Researcher: The surface this nanobody covers is largely helical, with hydrophobic side chains set among acidic ones. It belongs to an MmcQ/YjbR family DNA-binding protein from Streptosporangium. Residues are numbered sequentially along each chain, not by an antibody scheme.

The target is MAVVDDVRALGIELERSYHAYVRGRLKFRVGQIVYAAFSVDESVMGFAFPKEERAALVVGDPRKFQMPAASELRFNWVHADLALLEPAEAREFVVDAWRMVVPNKLSRAYDLAHPDGPG

The starting binder is QVQLQESGGGLVQAGGSLRLSCAASGTTDDIFVMGWYRQAPGKERELVAGIAGDGGTMYADSVKGRFTISRDNAKNTVYLQMNSLKPEDTAVYYCAVWILRLRGRIPLKSYWGQGTQVTVSS

Backbone model:
Amino acid sequence: MAVVDDVRALGIELERSYHAYVRGRLKFRVGQIVYAAFSVDESVMGFAFPKEERAALVVGDPRKFQMPAASELRFNWVHADLALLEPAEAREFVVDAWRMVVPNKLSRAYDLAHPDGPG
Amino acid sequence: QVQLQESGGGLVQAGGSLRLSCAASGTTDDIFVMGWYRQAPGKERELVAGIAGDGGTMYADSVKGRFTISRDNAKNTVYLQMNSLKPEDTAVYYCAVWILRLRGRIPLKSYWGQGTQVTVSS
């Protein structure tokens, strides 16, 4: 069962990544791009995910994963209920969301430094 | 790695039916989701239907009531029964499968077929 603190450090430790707060909601950014965002009560994580493939998450586990709001459907984005994720699972989603917003060189460098994943 | 064998495409008159199938091989992992996407010329690839291992399904609104997805878990095969076909269903149809990585990690690893042409003549 994951909470925001299971992934909070990744939002700083991943290269070029930093925390931002917007209207009381935590976001992980690279430059101007938000790749993870949390609800005010921190129960829901929104994260970058290929829009062509997100339906597979929702079909596969509709309790865990939800489509984003109608206004967000044009973006590479999906929602998860953090309490239904394992901590390692949540960390993998955050790293993969970050991969979508950095050059492939950084993604490959991360893999070399973390052969067993984010922990 | 995972290999997908698609069959069942072709040319059909409007109002007709086709049945697509796709068999996945080369994995011992449980397949999380199997599905069908389509792409018409000049358009983005869109989901047609998906099915989870427990039988949960999702359909595009444009095909609800006309198309039925099913899977045979023992054969790792997904089927798409397409009835009441319309010219607007003309597209290349792609089989896709998603497998959870062994360490319980996300994201899903996805595999895609080469595509099969479905052409619906008026």
């Amino acid at each position: 069962m994951a909470v925001v603190d299971d992934v909070r450090a990744l939002g700083i430790e991943l290269e070029r990544s930093y925390h931002a707060y917007v209207r009381g909601r935590l976001k992980f950014r690279v430059g101007q791009i938000v790749y993870a965002a949390f609800s005010v009560d921190e129960s829901v994580m929104g994260f970058a995910f290929p829009k062509e493939e997100r339906a597979a998450l929702v079909v596969g586990d509709p309790r865990k994963f939800q489509m984003p709001a109608a206004s967000e459907l044009r973006f590479n984005w999906v929602h998860a209920d953090l309490a239904l994720l394992e901590p390692a699972e949540a960390r993998e989603f955050v790293v993969d969301a970050w991969r979508m917003v950095v050059p492939n060189k950084l993604s490959r460098a991360y893999d070399l430094a973390h052969p067993d994943g984010p922990g | 790695q995972v290999q997908l064998q698609e069959s069942g495409g072709g040319l059909v008159q409007a109002g007709g039916s086709l049945r697509l199938s796709c068999a996945a091989s080369g994995t011992t992992d449980d397949i999380f989701v199997m599905g069908w996407y389509r792409q018409a010329p000049g358009k983005e690839r869109e989901l047609v239907a998906g099915i989870a291992g427990d039988g949960g399904t999702m359909y595009a609104d444009s095909v609800k009531g006309r198309f039925t997805i099913s899977r045979d878990n023992a054969k790792n095969t997904v089927y798409l029964q397409m009835n009441s076909l319309k010219p607007e269903d003309t597209a290349v149809y792609y089989c896709a499968v998603w497998i959870l990585r062994l360490r319980g990690r996300i994201p899903l690893k996805s595999y895609w077929g080469q595509g099969t042409q479905v052409t619906v003549s008026s």

Modeller: Every structure and binding effect here is predicted rather than measured. At the start, the binder's CDR1 and CDR2 cover the target's Ala56, Val58, Val59 and Gly60, while CDR3 reaches Glu53, Leu57, Phe93 and Asp116.

Researcher: I only have budget for variants that improve binding. Does Arg103→Lys in CDR3 qualify?

Modeller: It doesn't; predicted binding is flat. Arginine forms a salt bridge with the target's Asp116 and a hydrogen bond to its backbone. Lysine keeps the charge but makes no lasting contact, so that pairing seems to add little. The starting design remains the current lead.

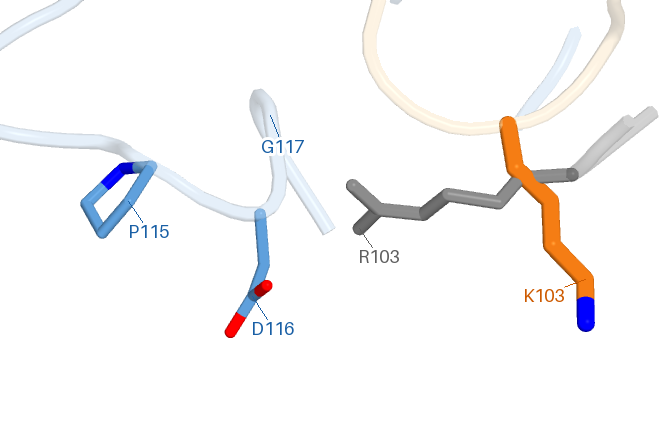
Arg103→Lys near the target's Pro115, Asp116 and Gly117, with the old side chain gray, the new one orange and target residues blue. The close-ups each come from a single predicted structure, whose polar contacts are dashed; some don't hold up in repeat predictions, and the text doesn't count them.

Researcher: Good or bad for binding: Val33→Ile in CDR1?

Modeller: Bad, the predictions say. Valine rests against the target's Ala56 and Val59, whereas the isoleucine variant cannot be placed reliably. Both residues are hydrophobic and branched, so the likely problem is an extra carbon in a snug space. Valine stays.

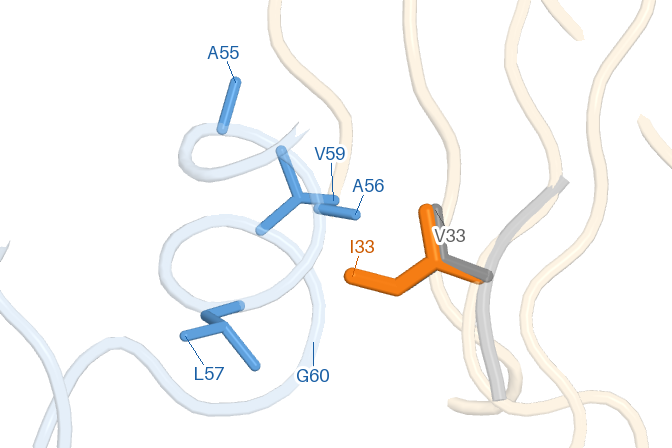
Val33→Ile, overlaid on the earlier pose, with the target's Ala56, Val59 and their neighbours.

Researcher: Imagine a binder differing from the current lead only by Ile106→Tyr in CDR3. How would its affinity compare?

Modeller: Much higher predicted affinity. Isoleucine lies against the target's Glu89 and Phe93, yet tyrosine has no consistent contact, so the contacts don't explain the gain. Perhaps removing isoleucine lets the loop settle differently. This variant becomes the current lead.

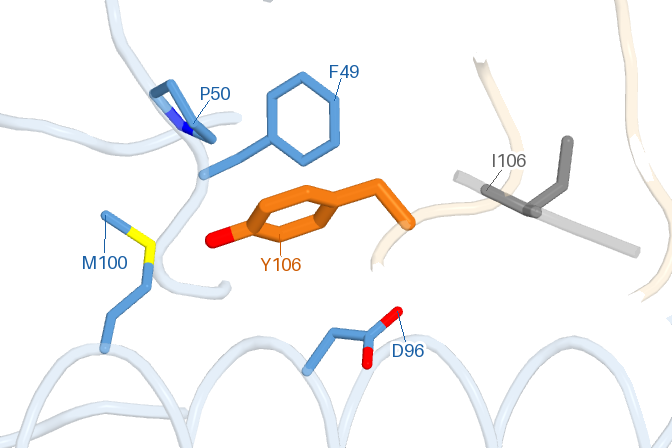
Ile106→Tyr, with the old binder overlaid on the new pose, near the target's Phe49, Pro50, Asp96 and Met100.

Researcher: Does Gly50→Arg in CDR2 earn a place in my budget?

Modeller: No; predicted binding falls sharply. Glycine just grazes the target's Val59, and with arginine there is no dependable binding arrangement. A long, charged side chain probably cannot fit against this hydrophobic spot, however acidic the wider surface is. The current lead stands.

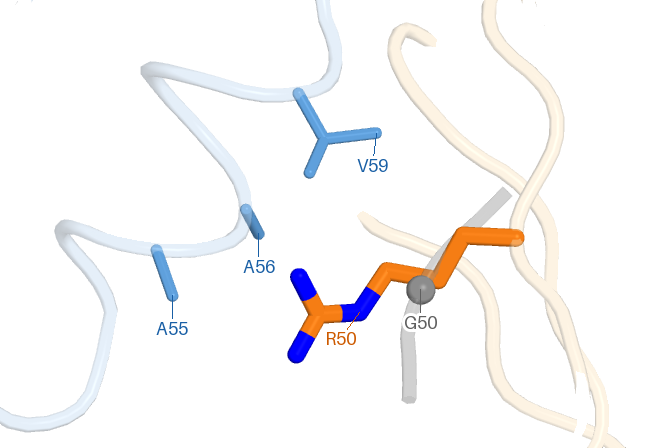
Gly50→Arg beside the target's Ala55, Ala56 and Val59.

Researcher: Is Tyr106→Pro good or bad for binding?

Modeller: Good, as modelled. Where tyrosine had no regular partner, proline brushes the target's Asp96, and the binder shifts position. Its Phe32 now meets the target's Leu57, its Leu102 meets Glu89, and its Arg103 forms a salt bridge with Glu92. Proline restricts the backbone, so it may help by shaping CDR3. It is carried forward.

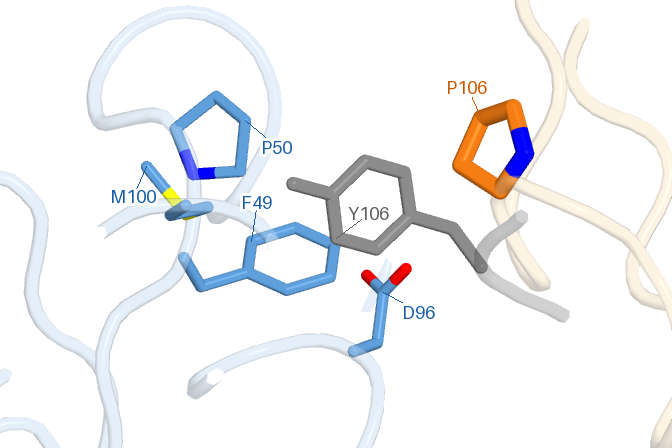
Tyr106→Pro near the target's Phe49, Pro50, Asp96 and Met100.

Researcher: Suppose the only change is Phe32→Thr in CDR1. How does affinity compare?

Modeller: It is predicted to be far lower. The phenylalanine ring covers the target's Leu57 and Gly60, and the threonine variant finds no convincing placement. A target glycine leaves room for a broad ring to approach the backbone, and small, polar threonine presumably cannot fill that room. Phenylalanine stays.

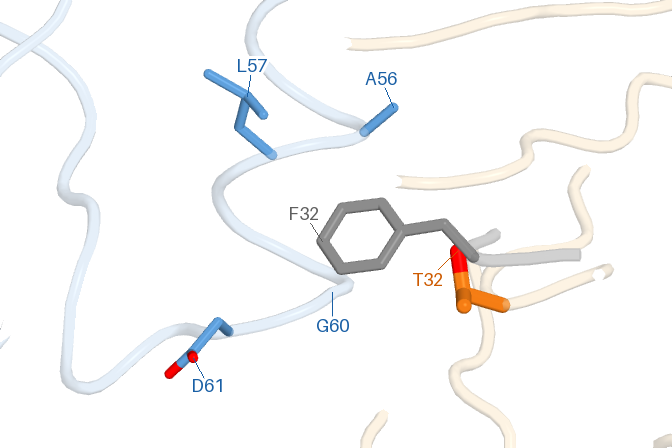
Phe32→Thr with the target's Ala56, Leu57, Gly60 and Asp61.

Researcher: Would Gly50→Ala qualify for the budget?

Modeller: It qualifies; predicted binding goes up. Like glycine, alanine only skims the target's Val59. Elsewhere, the binder's Met58 gains contact with the target's Ala55 and its Pro107 with Glu92, while its Arg103 loses the salt bridge to Glu92. A methyl group may steady the strand or fill a gap too small for arginine. Alanine joins the current lead.

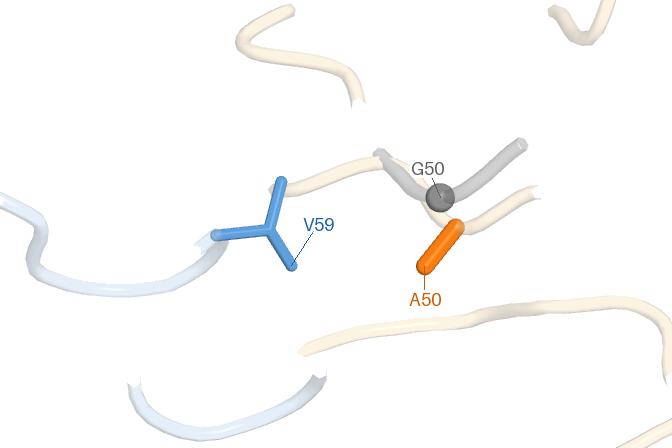
Gly50→Ala beside the target's Val59.

Researcher: Good or bad: Leu100→Tyr in CDR3?

Modeller: Good for predicted binding. Leucine only just reaches the target's Leu57, Glu89 and Phe93. Tyrosine fits against all of them and Phe65, and hydrogen-bonds to Glu89. A ring with a polar tip seems well suited to a hydrophobic hollow with an acidic rim. The binder's Phe32 loses its contact with the target's Leu57, and its Arg45 stops packing against Glu52, but the variant becomes the current lead.

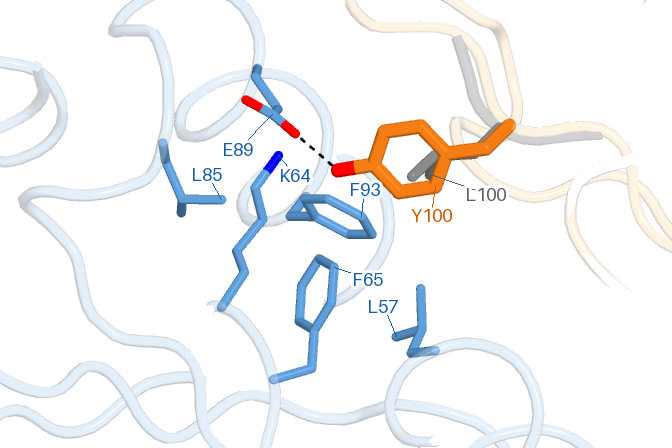
Leu100→Tyr among the target's Leu57, Phe65, Glu89, Phe93 and nearby residues.

Researcher: Picture the current lead with just Val33→Lys. What happens to affinity?

Modeller: The expected affinity is much lower. In place of valine's fit against the target's Ala56 and Val59, there is no trustworthy pose at all. Lysine adds length and a charge that would be costly to bury. Together with isoleucine, this suggests that the site has little spare room. Valine is kept.

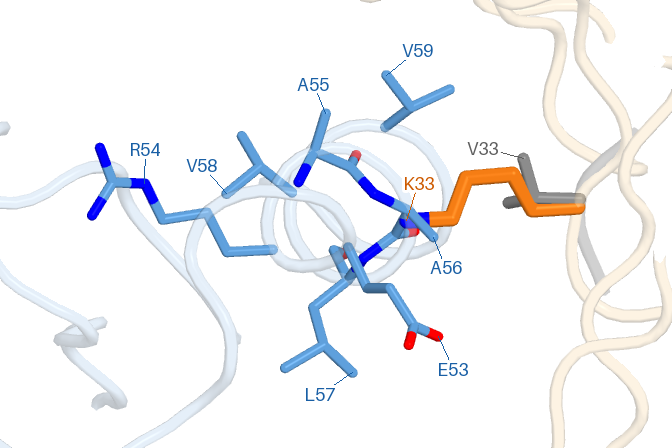
Val33→Lys, overlaid on the earlier pose, beside target residues Glu53 through Val59.

Researcher: Should I spend anything on Arg103→Ser?

Modeller: No; predicted binding drops steeply. Arginine now lies against the target's Ala88, while serine holds no steady contact. Some contacts appear elsewhere, but the binder's Tyr100 loses its packing against the target's Leu57, Phe65 and Glu89. Since lysine was tolerated in the starting design, length or positive charge may help seat the loop, though the backgrounds differ. Arginine stays.

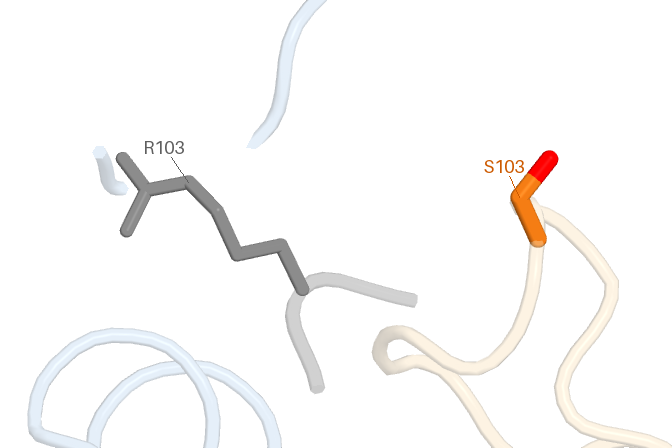
Arg103→Ser, with the old binder overlaid on the new pose and no target residue close enough to draw.

Researcher: Is Ser110→Leu in CDR3 good or bad?

Modeller: Very bad, by prediction. Serine hydrogen-bonds to the target's Glu53, whereas leucine can only lean on it. The binder's Phe32 regains the target's Leu57, but its Tyr37 loses packing against Glu52, its Arg45 loses a salt bridge to Glu52, and its Met58 leaves Val58. Hydrophobic bulk beside a carboxylate probably unsettles this edge of the interface. The current lead is unchanged.

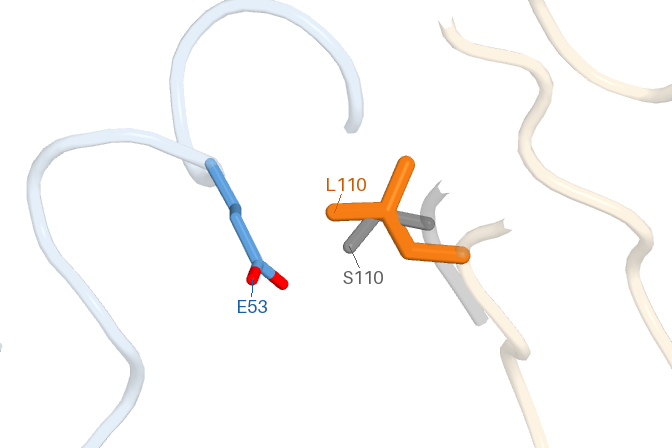
Ser110→Leu beside the target's Glu53.

Researcher: If Tyr100→His is the sole difference, how does affinity compare?

Modeller: Lower, in the models. Histidine keeps neither tyrosine's hydrophobic contacts nor its hydrogen bond to the target's Glu89. The binder's Leu102 also leaves the target's Glu86 and Glu89, and its Val33 leaves Val59. The smaller, more polar ring apparently cannot span the hollow, so tyrosine remains.

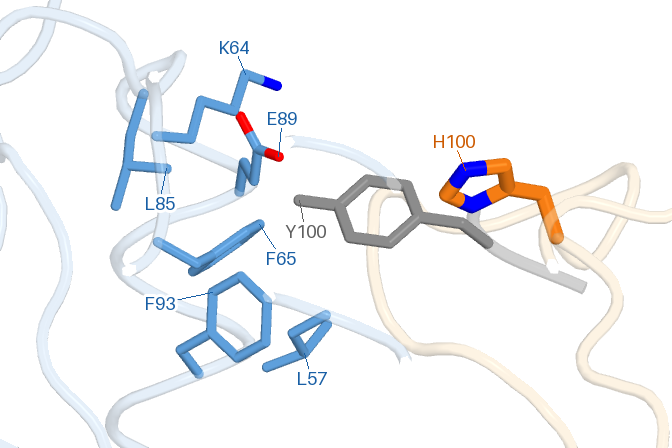
Tyr100→His among the target's Leu57, Phe65, Glu89, Phe93 and nearby residues.

Researcher: Does Ile51→Thr in CDR2 make the budget?

Modeller: It doesn't; computed binding is about the same. Either residue is only marginally in touch with the target's Val59, which may be why the change in polarity matters little. The binder's Leu102 loses contact with the target's Glu86 at no clear cost. The current lead keeps isoleucine.

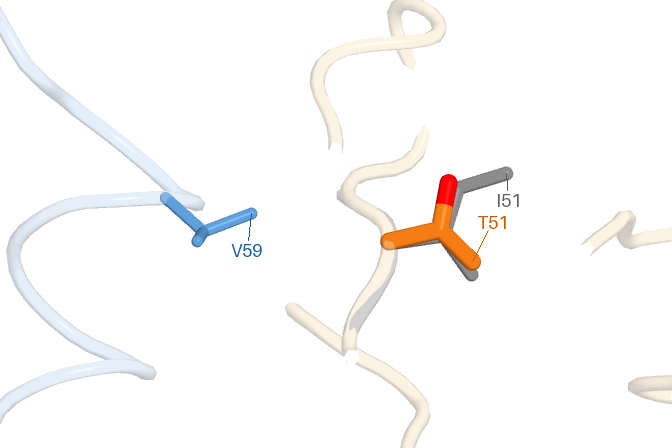
Ile51→Thr near the target's Val59.

Researcher: Good or bad for binding: Ser110→Thr?

Modeller: Bad, as predicted, even though threonine preserves the hydrogen bond to the target's Glu53. The binder's Trp98 loses its own hydrogen bond to that glutamate, and its Arg103 leaves the target's Ala88, while its Arg105 picks up Asp116. As with leucine, added bulk may be the trouble, so a hydroxyl alone seems insufficient. Serine stays.

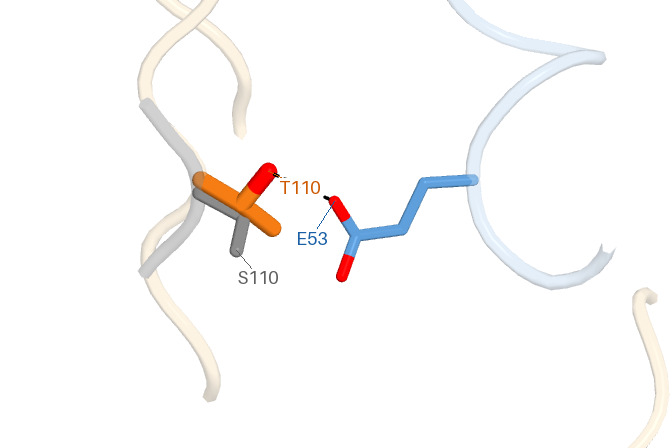
Ser110→Thr beside the target's Glu53.

Researcher: Imagine the current lead with only Tyr100→Ser. Where does affinity land?

Modeller: Lower, according to the predictions. Serine has a hydroxyl but no ring to carry it to the target's Glu89 or to cover Leu57, Phe65 and Phe93, and it makes no stable contact. The binder's Leu102, Arg103 and Arg105 also lose contacts, suggesting that tyrosine anchors the surrounding loop. Tyrosine is retained.

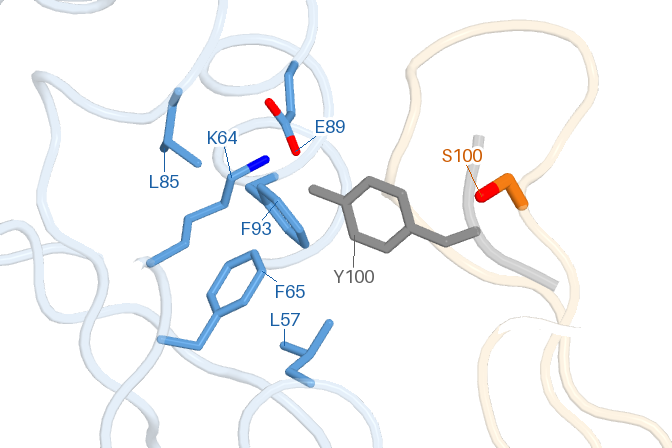
Tyr100→Ser among the target's Leu57, Phe65, Glu89, Phe93 and nearby residues.

Researcher: Which design comes out best overall?

Modeller: The one carrying Gly50→Ala, Leu100→Tyr and Ile106→Pro, the last reached by way of tyrosine. It is predicted to bind far better than the start, with a confidently modelled interface.

Its sequence is QVQLQESGGGLVQAGGSLRLSCAASGTTDDIFVMGWYRQAPGKERELVAAIAGDGGTMYADSVKGRFTISRDNAKNTVYLQMNSLKPEDTAVYYCAVWIYRLRGRPPLKSYWGQGTQVTVSS

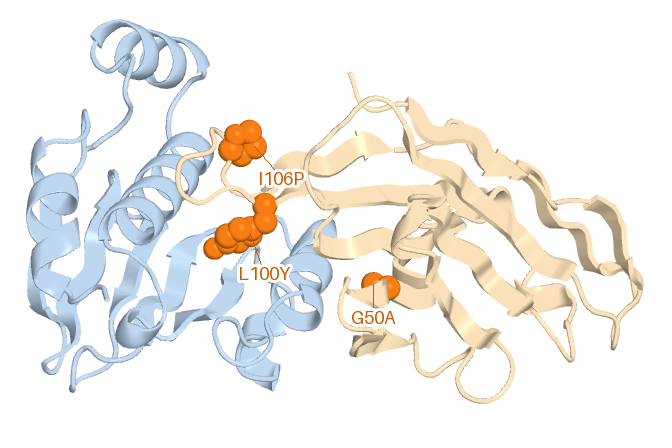
The final complex, with the target pale blue, the binder pale orange and side chains that differ from the start as orange spheres.

Researcher: What does this target want from a binder?

Modeller: The predictions favor a close hydrophobic fit over the target's Ala55 to Gly60. On the binder, that means a broad ring at 32, compact valine at 33 and alanine at 50, supported by Ala52 and Met58. They also favor tyrosine at binder position 100, covering the target's Leu57, Phe65 and Phe93 while hydrogen-bonding to Glu89. Proline does best of the residues tried at binder position 106, probably through loop shape, and a long basic residue seems useful at 103.

At the acidic edge, the favored design pairs the binder's small Ser110 and its Trp98 with the target's Glu53, and its Tyr37 and Arg45 with Glu52. On the binder, the predictions argue against enlarging 33 or 110, putting a long charged side chain at 33 or 50, and shrinking 32, 100 or 103 to a small polar residue.